# Fitting a nanobody to a winged helix-turn-helix domain

Burying greasy side chains is favorable, but burying a charge or a backbone amide without a partner is costly. This site, on a bacterial winged helix-turn-helix domain-containing protein, poses both problems at once: hydrophobic helical residues lie among charged side chains and polar loop backbone. The binder is a 126-residue nanobody (VHH).

Target: TELPLTRKEFEILLLLVQNKGRTLTHEIILSRIWGYDFEGDGSTVHTHIKNLRAKLTENIIKTIRGVGYRLEES

Starting design: QVQLVESGGGLVQAGGSLRLSCAASGNISKIRVTGWYRQTPGSQRELVATIAFDYDDDAGNTNYVDSVKGRFTISGDNAKNTVYLQMSSLKPEDTAVYYCNLYGKDKSTGLIGEYWGQGTQVTVSS

Structure prediction before any mutation:
Amino acid sequence: TELPLTRKEFEILLLLVQNKGRTLTHEIILSRIWGYDFEGDGSTVHTHIKNLRAKLTENIIKTIRGVGYRLEES
Amino acid sequence: QVQLVESGGGLVQAGGSLRLSCAASGNISKIRVTGWYRQTPGSQRELVATIAFDYDDDAGNTNYVDSVKGRFTISGDNAKNTVYLQMSSLKPEDTAVYYCNLYGKDKSTGLIGEYWGQGTQVTVSS
Repeated sequence: TELPLTRKEFEILLLLVQNKGRTLTHEIILSRIWGYDFEGDGSTVHTHIKNLRAKLTENIIKTIRGVGYRLEES
Repeated sequence: QVQLVESGGGLVQAGGSLRLSCAASGNISKIRVTGWYRQTPGSQRELVATIAFDYDDDAGNTNYVDSVKGRFTISGDNAKNTVYLQMSSLKPEDTAVYYCNLYGKDKSTGLIGEYWGQGTQVTVSS
């Protein structure tokens, strides 16, 4: 059985792909994926990134501590 | 194993059109993100367009960088595992090697990988 991506995980992957090489802040990811009026915090993004990483063959999502995340070429 | 093969590049006069194809082979899932990038010598690859296929959308969700909006159209044919870039109103500054890129699950591993094609040259003469 395949490991399915959730809709939020897929949306984050797409956003990172569209911005490959650029660091996206926790706030930008949160606002783009959940909306600017969502009252969650960076831990929401971290949890989804953790789950997304577990489904990738290589560690191509780099954490920029205290800032956000960046998709790099494998 | 997953492989991508681009075709359709060539030499064309400014104002002309070309259609690039990116055929994916191998055992890959329907959920995927495919994109076209382009690169000139001495520069990093830049994104041109993406098409994303999710659980509910066989037609795909498209996105374009501003410099090609209105001139380029990305589309897909899921039956053939092929993505196209229709380029119109070509300008000399569109001259580059065009690469297709895919993020998708290799069904043999069950994990999402990143795959690149070999590139196809597009040259637009003035």

Residues are numbered sequentially along each chain, with no antibody numbering scheme. All structures and effects here come from computation, with no laboratory measurement behind them.

Initially, the binder's CDR1 and CDR2 cover target F10 and L14, while CDR3 reaches target K20 and the stretch from K55 to T57. Each mutant is made from, and compared with, the best design so far, called the working design.

## 1. S29V

After S29V, the binder is predicted to bind much as before. Neither serine nor valine at this CDR1 position keeps a steady hold on the target, so the added hydrophobic surface presumably has nothing to cover. S29 stays.

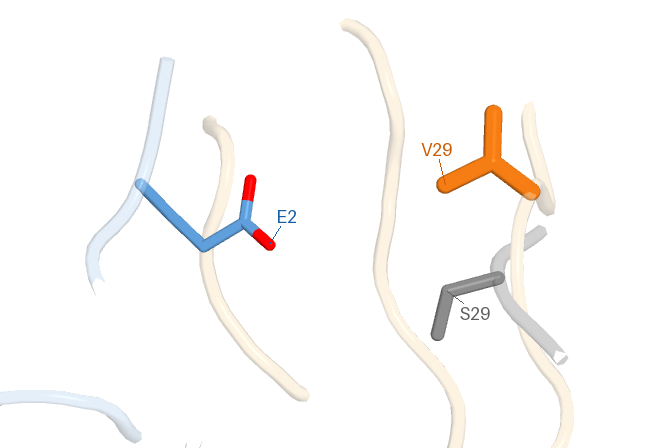
S29V near target E2, with the old side chain in gray, the new one in orange and target residues in blue. Throughout, dashed lines are the polar contacts of just the one model drawn; a bond that most other predictions lack is treated as absent in the text.

## 2. A52N/L111I

A52N/L111I is flagged for a large predicted loss of affinity. In CDR2, A52 rests against target F10 and L14; in CDR3, L111 lies against target K55 and T57. The mutant cannot be placed reliably, so its contacts are unknown. A larger, polar asparagine may suit the hydrophobic patch poorly, but isoleucine's different branching could also matter. Neither is kept.

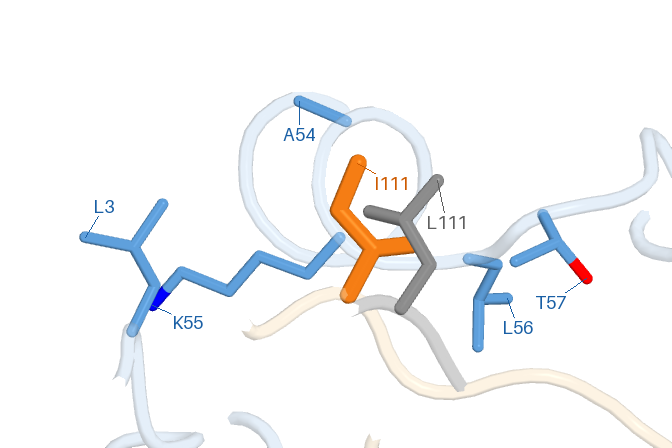
L111I beside target L3, A54, K55, L56 and T57.

## 3. I112Y/E114T

For I112Y/E114T, the prediction is that binding falls sharply. CDR3's I112 touches target L5 and L56 and pairs its backbone with target K55 and T57, while E114 forms a salt bridge with target K20 and hydrogen-bonds to target S74. No dependable complex emerges. Tyrosine adds bulk and threonine removes the charge, but their effects cannot be separated. Both are discarded.

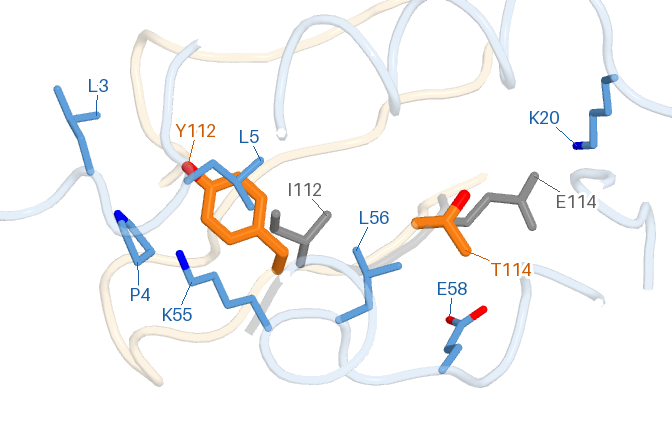
I112Y/E114T with target L3, P4, L5, K20, K55, L56 and E58.

## 4. D106T/L111G

Carrying D106T/L111G, the binder is expected to bind far worse than the working design. D106 has no stable target contact, whereas glycine removes the side chain that L111 lays against target K55 and T57. Either change could also reshape CDR3, and the mutant's position is too uncertain to tell. The pair is dropped.

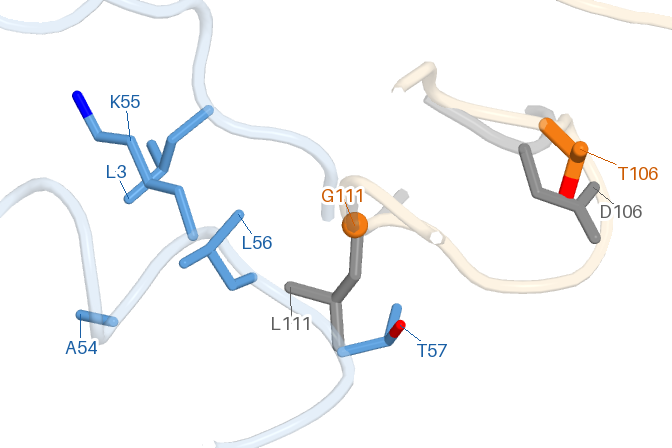
D106T/L111G with target L3, A54, K55, L56 and T57.

## 5. N101M

After N101M, predicted binding is much looser. N101, at the base of CDR3, only grazes target K20, yet its replacement leaves no trustworthy binding geometry. So light a contact does not explain the loss; perhaps the longer, nonpolar methionine crowds its neighbors. N101 is retained.

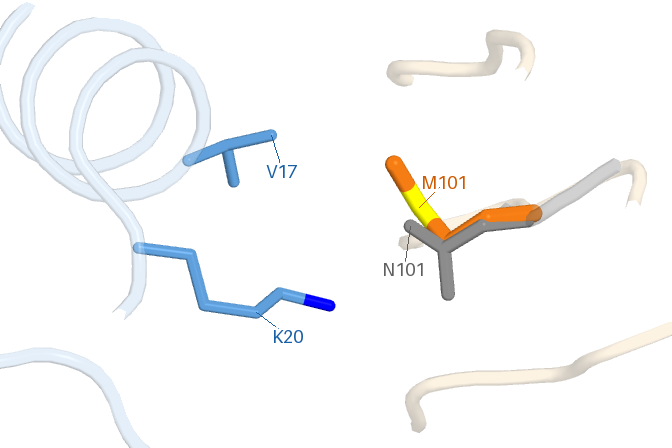
N101M, overlaid on the earlier design's pose, near target V17 and K20.

## 6. D54Y

D54Y registers a predicted gain in affinity. In CDR2, D54 forms a salt bridge with target R7 and touches target F10. Tyrosine gives up the charge but lies against target T6, R7 and F10 and hydrogen-bonds to the backbone of target L5 and R7. Binder R45 also gains a salt bridge with target E73.

An exposed ion pair competes with water, so a ring that covers surface while satisfying backbone groups plausibly offers more. This mutant becomes the working design.

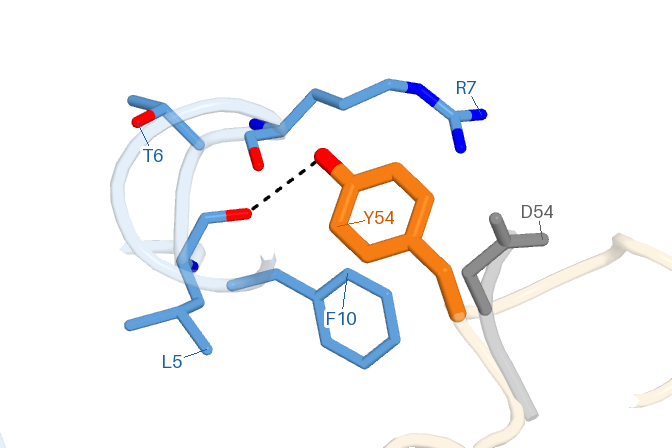
D54Y with target L5, T6, R7 and F10.

## 7. Y103N

The computed verdict on Y103N is that binding drops steeply. CDR3's Y103 spans target V17, K20, I60 and L71 and hydrogen-bonds to K20. Asparagine reaches only V17. Contacts shift elsewhere, including a new hydrogen bond from binder Y37 to the backbone of target V17, but apparently nothing replaces the ring's hydrophobic coverage. Y103 stays.

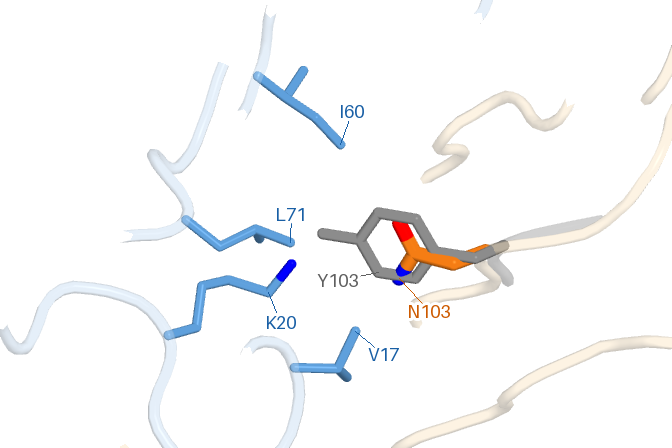
Y103N with target V17, K20, I60 and L71.

## 8. R32M

Carrying R32M, the binder is predicted to outperform the working design. Arginine at this CDR1 position has no lasting target contact, whereas the flexible, uncharged methionine settles against target P4, L5 and F10. Binder K30 now meets target P4, and binder Y54 and Y55 meet target L3.

Better coverage of the target's N-terminal segment seems to outweigh several lost contacts, including the salt bridge from binder R45. R32M joins the working design.

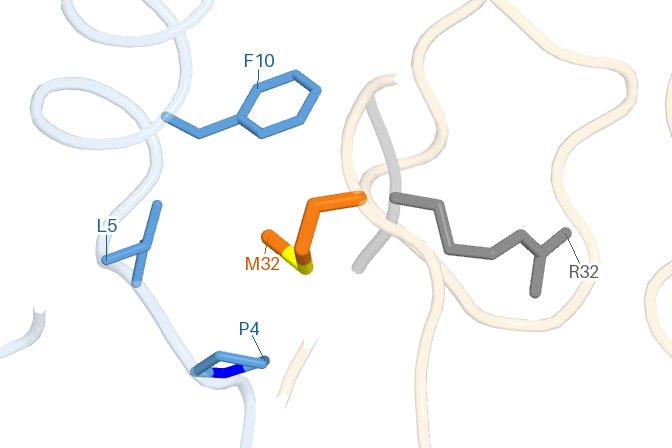
R32M with target P4, L5 and F10.

## 9. Y103F

After Y103F, modelled binding is essentially unchanged. Removing the hydroxyl costs the hydrogen bond to target K20, and binder N101 and E114 lose hydrogen bonds to target K20 and S74, respectively. The ring still covers target V17, I60 and L71, however, and adds L13. Set beside Y103N, this suggests that the ring matters more than the hydroxyl. The working design keeps tyrosine.

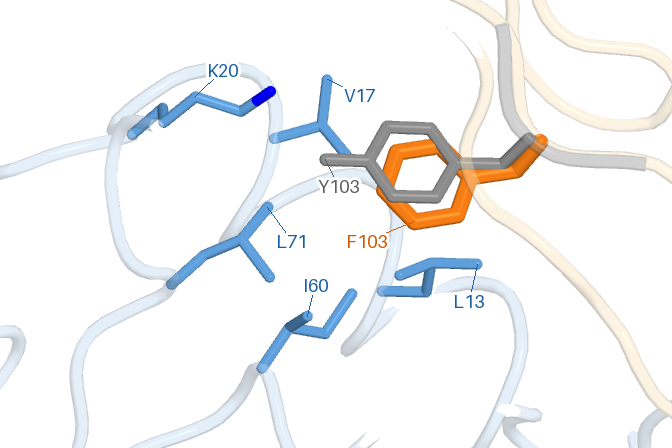
Y103F with target L13, V17, K20, I60 and L71.

## 10. V33L

V33L draws a prediction of lower affinity. In CDR1, valine contacts target L14 and V17, and leucine adds L13. Meanwhile, binder K30 loses target P4 and binder Y54 loses target L3. Leucine's shape may displace the neighboring loops, so an extra contact need not mean a better fit. It is not adopted.

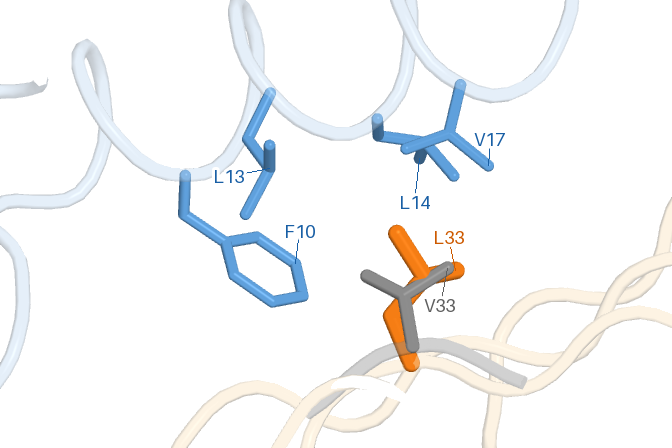
V33L with target F10, L13, L14 and V17.

## 11. T50N/L111R

For T50N/L111R, predicted binding stays level. CDR2's T50 hydrogen-bonds to target Q18, whereas asparagine merely brushes target L14, V17 and Q18; binder V33 also loses target V17. Arginine at 111 preserves leucine's contacts with target K55, L56 and T57, probably through the hydrocarbon part of its side chain. The two effects could be small or could cancel. Neither substitution is carried forward.

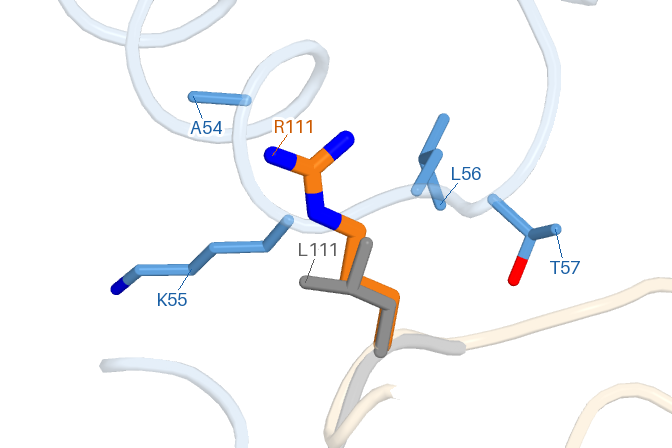
L111R with target A54, K55, L56 and T57.

## 12. Y54D/L111G

Carrying Y54D/L111G, the binder is computed to bind far more weakly than the working design. Aspartate restores the salt bridge with target R7 but forfeits tyrosine's backbone hydrogen bonds and its coverage of target L3, T6, R7 and F10. Glycine scarcely reaches target K55 and T57. The reversal agrees with mutant 6, although glycine's share of the loss is unknown. Both are rejected.

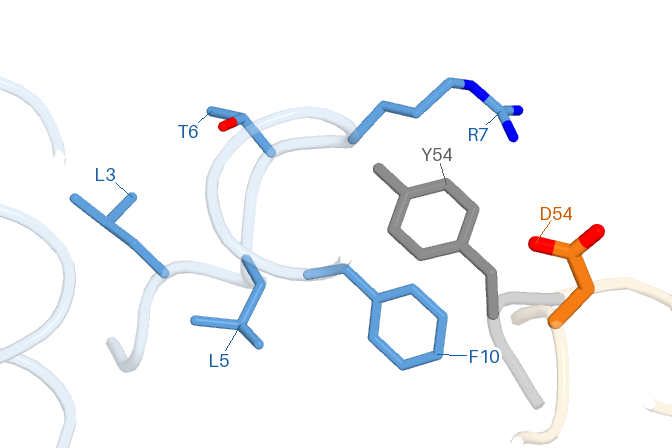
Y54D with target L3, L5, T6, R7 and F10.

## 13. K105R/I112Y

After K105R/I112Y, the binder is expected to bind more loosely. In CDR3, K105 only skims target P4, while arginine lies against target E2. Tyrosine at 112 keeps the backbone pairing with target K55 and T57 and the contact with target L5, but loses target L56. Binder K30 and M32 also leave target P4. The bulky ring may fit poorly, though I112Y has not been tested alone. The pair is set aside.

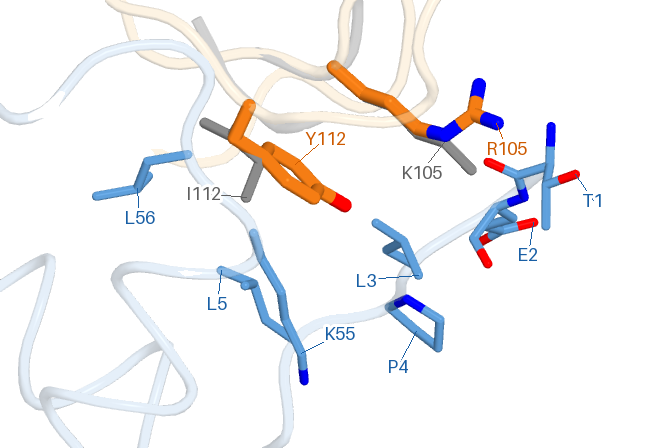
K105R/I112Y with target T1, E2, L3, P4, L5, K55 and L56.

## 14. Y55D/Y103Q

Y55D/Y103Q is marked by a large predicted fall in affinity. In CDR2, Y55 touches target L3, while aspartate finds no steady partner. Glutamine at 103 retains target V17 but loses I60, L71 and the hydrogen bond to K20. A new salt bridge from binder K105 to target E2 does not rescue the mutant. The pattern resembles Y103N, although Y55D may contribute. Both tyrosines stay.

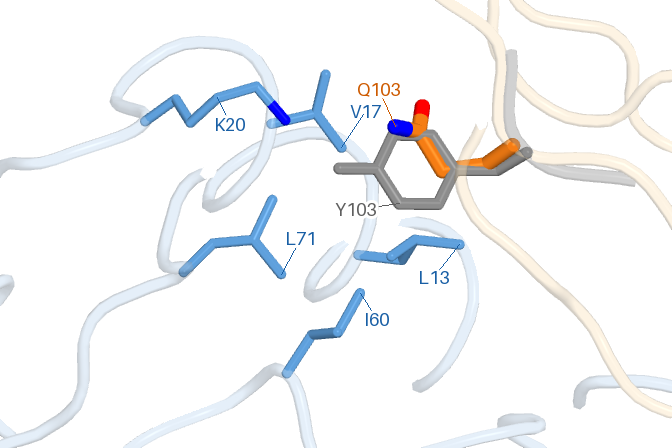
Y103Q with target L13, V17, K20, I60 and L71.

## 15. I31P/V33I

For I31P/V33I, the prediction is that binding rises. I31 has no persistent contact in the working design, whereas proline sits against target L5 and F10. Isoleucine extends position 33 from target L14 and V17 to F10 and L13 as well. Binder Y37 gains a hydrogen bond to target K20 and binder Y55 one to the backbone of target L5, while binder M32 leaves target P4 and L5.

Proline may stiffen CDR1, and isoleucine, unlike leucine, keeps valine's β-branch. Neither can be credited alone, and both enter the working design.

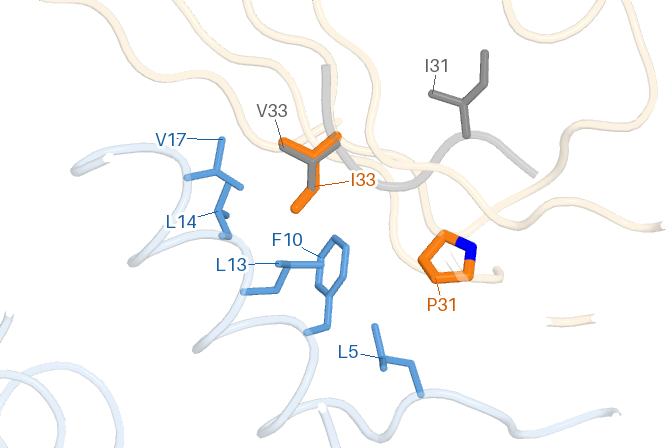
I31P/V33I with target L5, F10, L13, L14 and V17.

## 16. K30R

Carrying K30R, the binder is predicted to match the working design. The substitution preserves the charge at a CDR1 position where neither side chain now engages the target consistently. K30 remains.

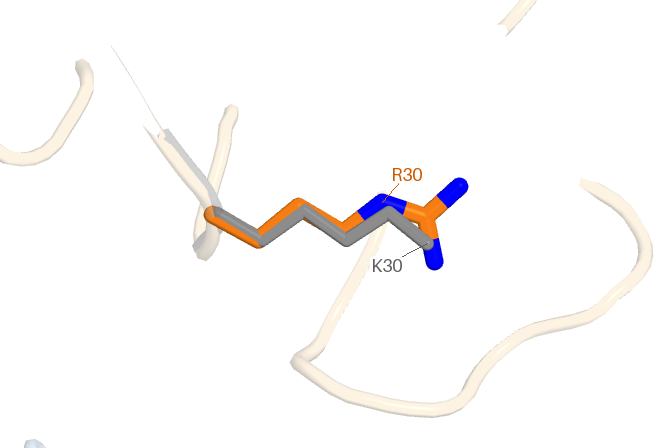
K30R, with no target residue close enough to be drawn.

## What the target asks of a binder

The best design is mutant 15, carrying I31P/R32M/V33I/D54Y. It is predicted to bind far better than the starting design, and its interface is modelled with confidence.

Final design: QVQLVESGGGLVQAGGSLRLSCAASGNISKPMITGWYRQTPGSQRELVATIAFYYDDDAGNTNYVDSVKGRFTISGDNAKNTVYLQMSSLKPEDTAVYYCNLYGKDKSTGLIGEYWGQGTQVTVSS

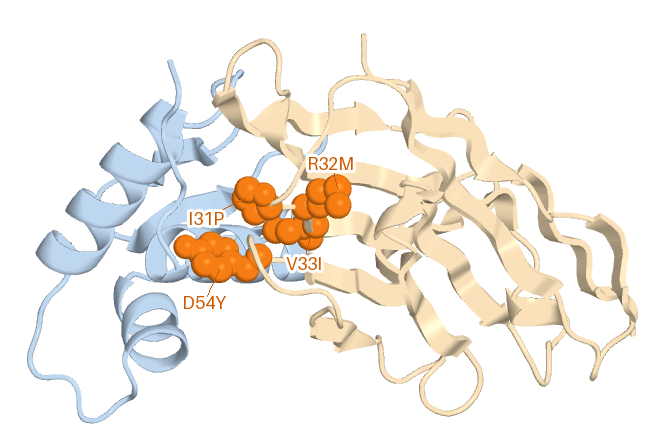
The final complex, with the target in pale blue, the binder in pale orange and side chains that differ from the start as orange spheres.

The predictions favor closely fitted hydrophobic coverage of target L5, F10, L13, L14 and V17, supplied by binder P31, I33 and A52. Methionine is preferred to arginine at binder position 32, although its direct contacts do not persist in the final model. Two aromatic positions flank this patch: tyrosine at 54 covers target T6, R7 and F10 while bonding to backbone, and tyrosine or phenylalanine at 103 covers target V17, I60 and L71.

Around these, the favored design keeps binder Y37, N101 and E114 as polar partners for target K20, and binder T50 for target Q18. Binder I112 pairs its backbone with target K55 and T57, and a long side chain at 111, leucine or possibly arginine, lies alongside.

The predictions argue against aspartate at binder position 54, small polar residues at 103, leucine at 33 and methionine at 101. Asparagine at 52, glycine at 111 and tyrosine at 112 are suspect, but appear only in double mutants. Throughout, they reward side chains whose shape fits the surface more than those that simply add a contact.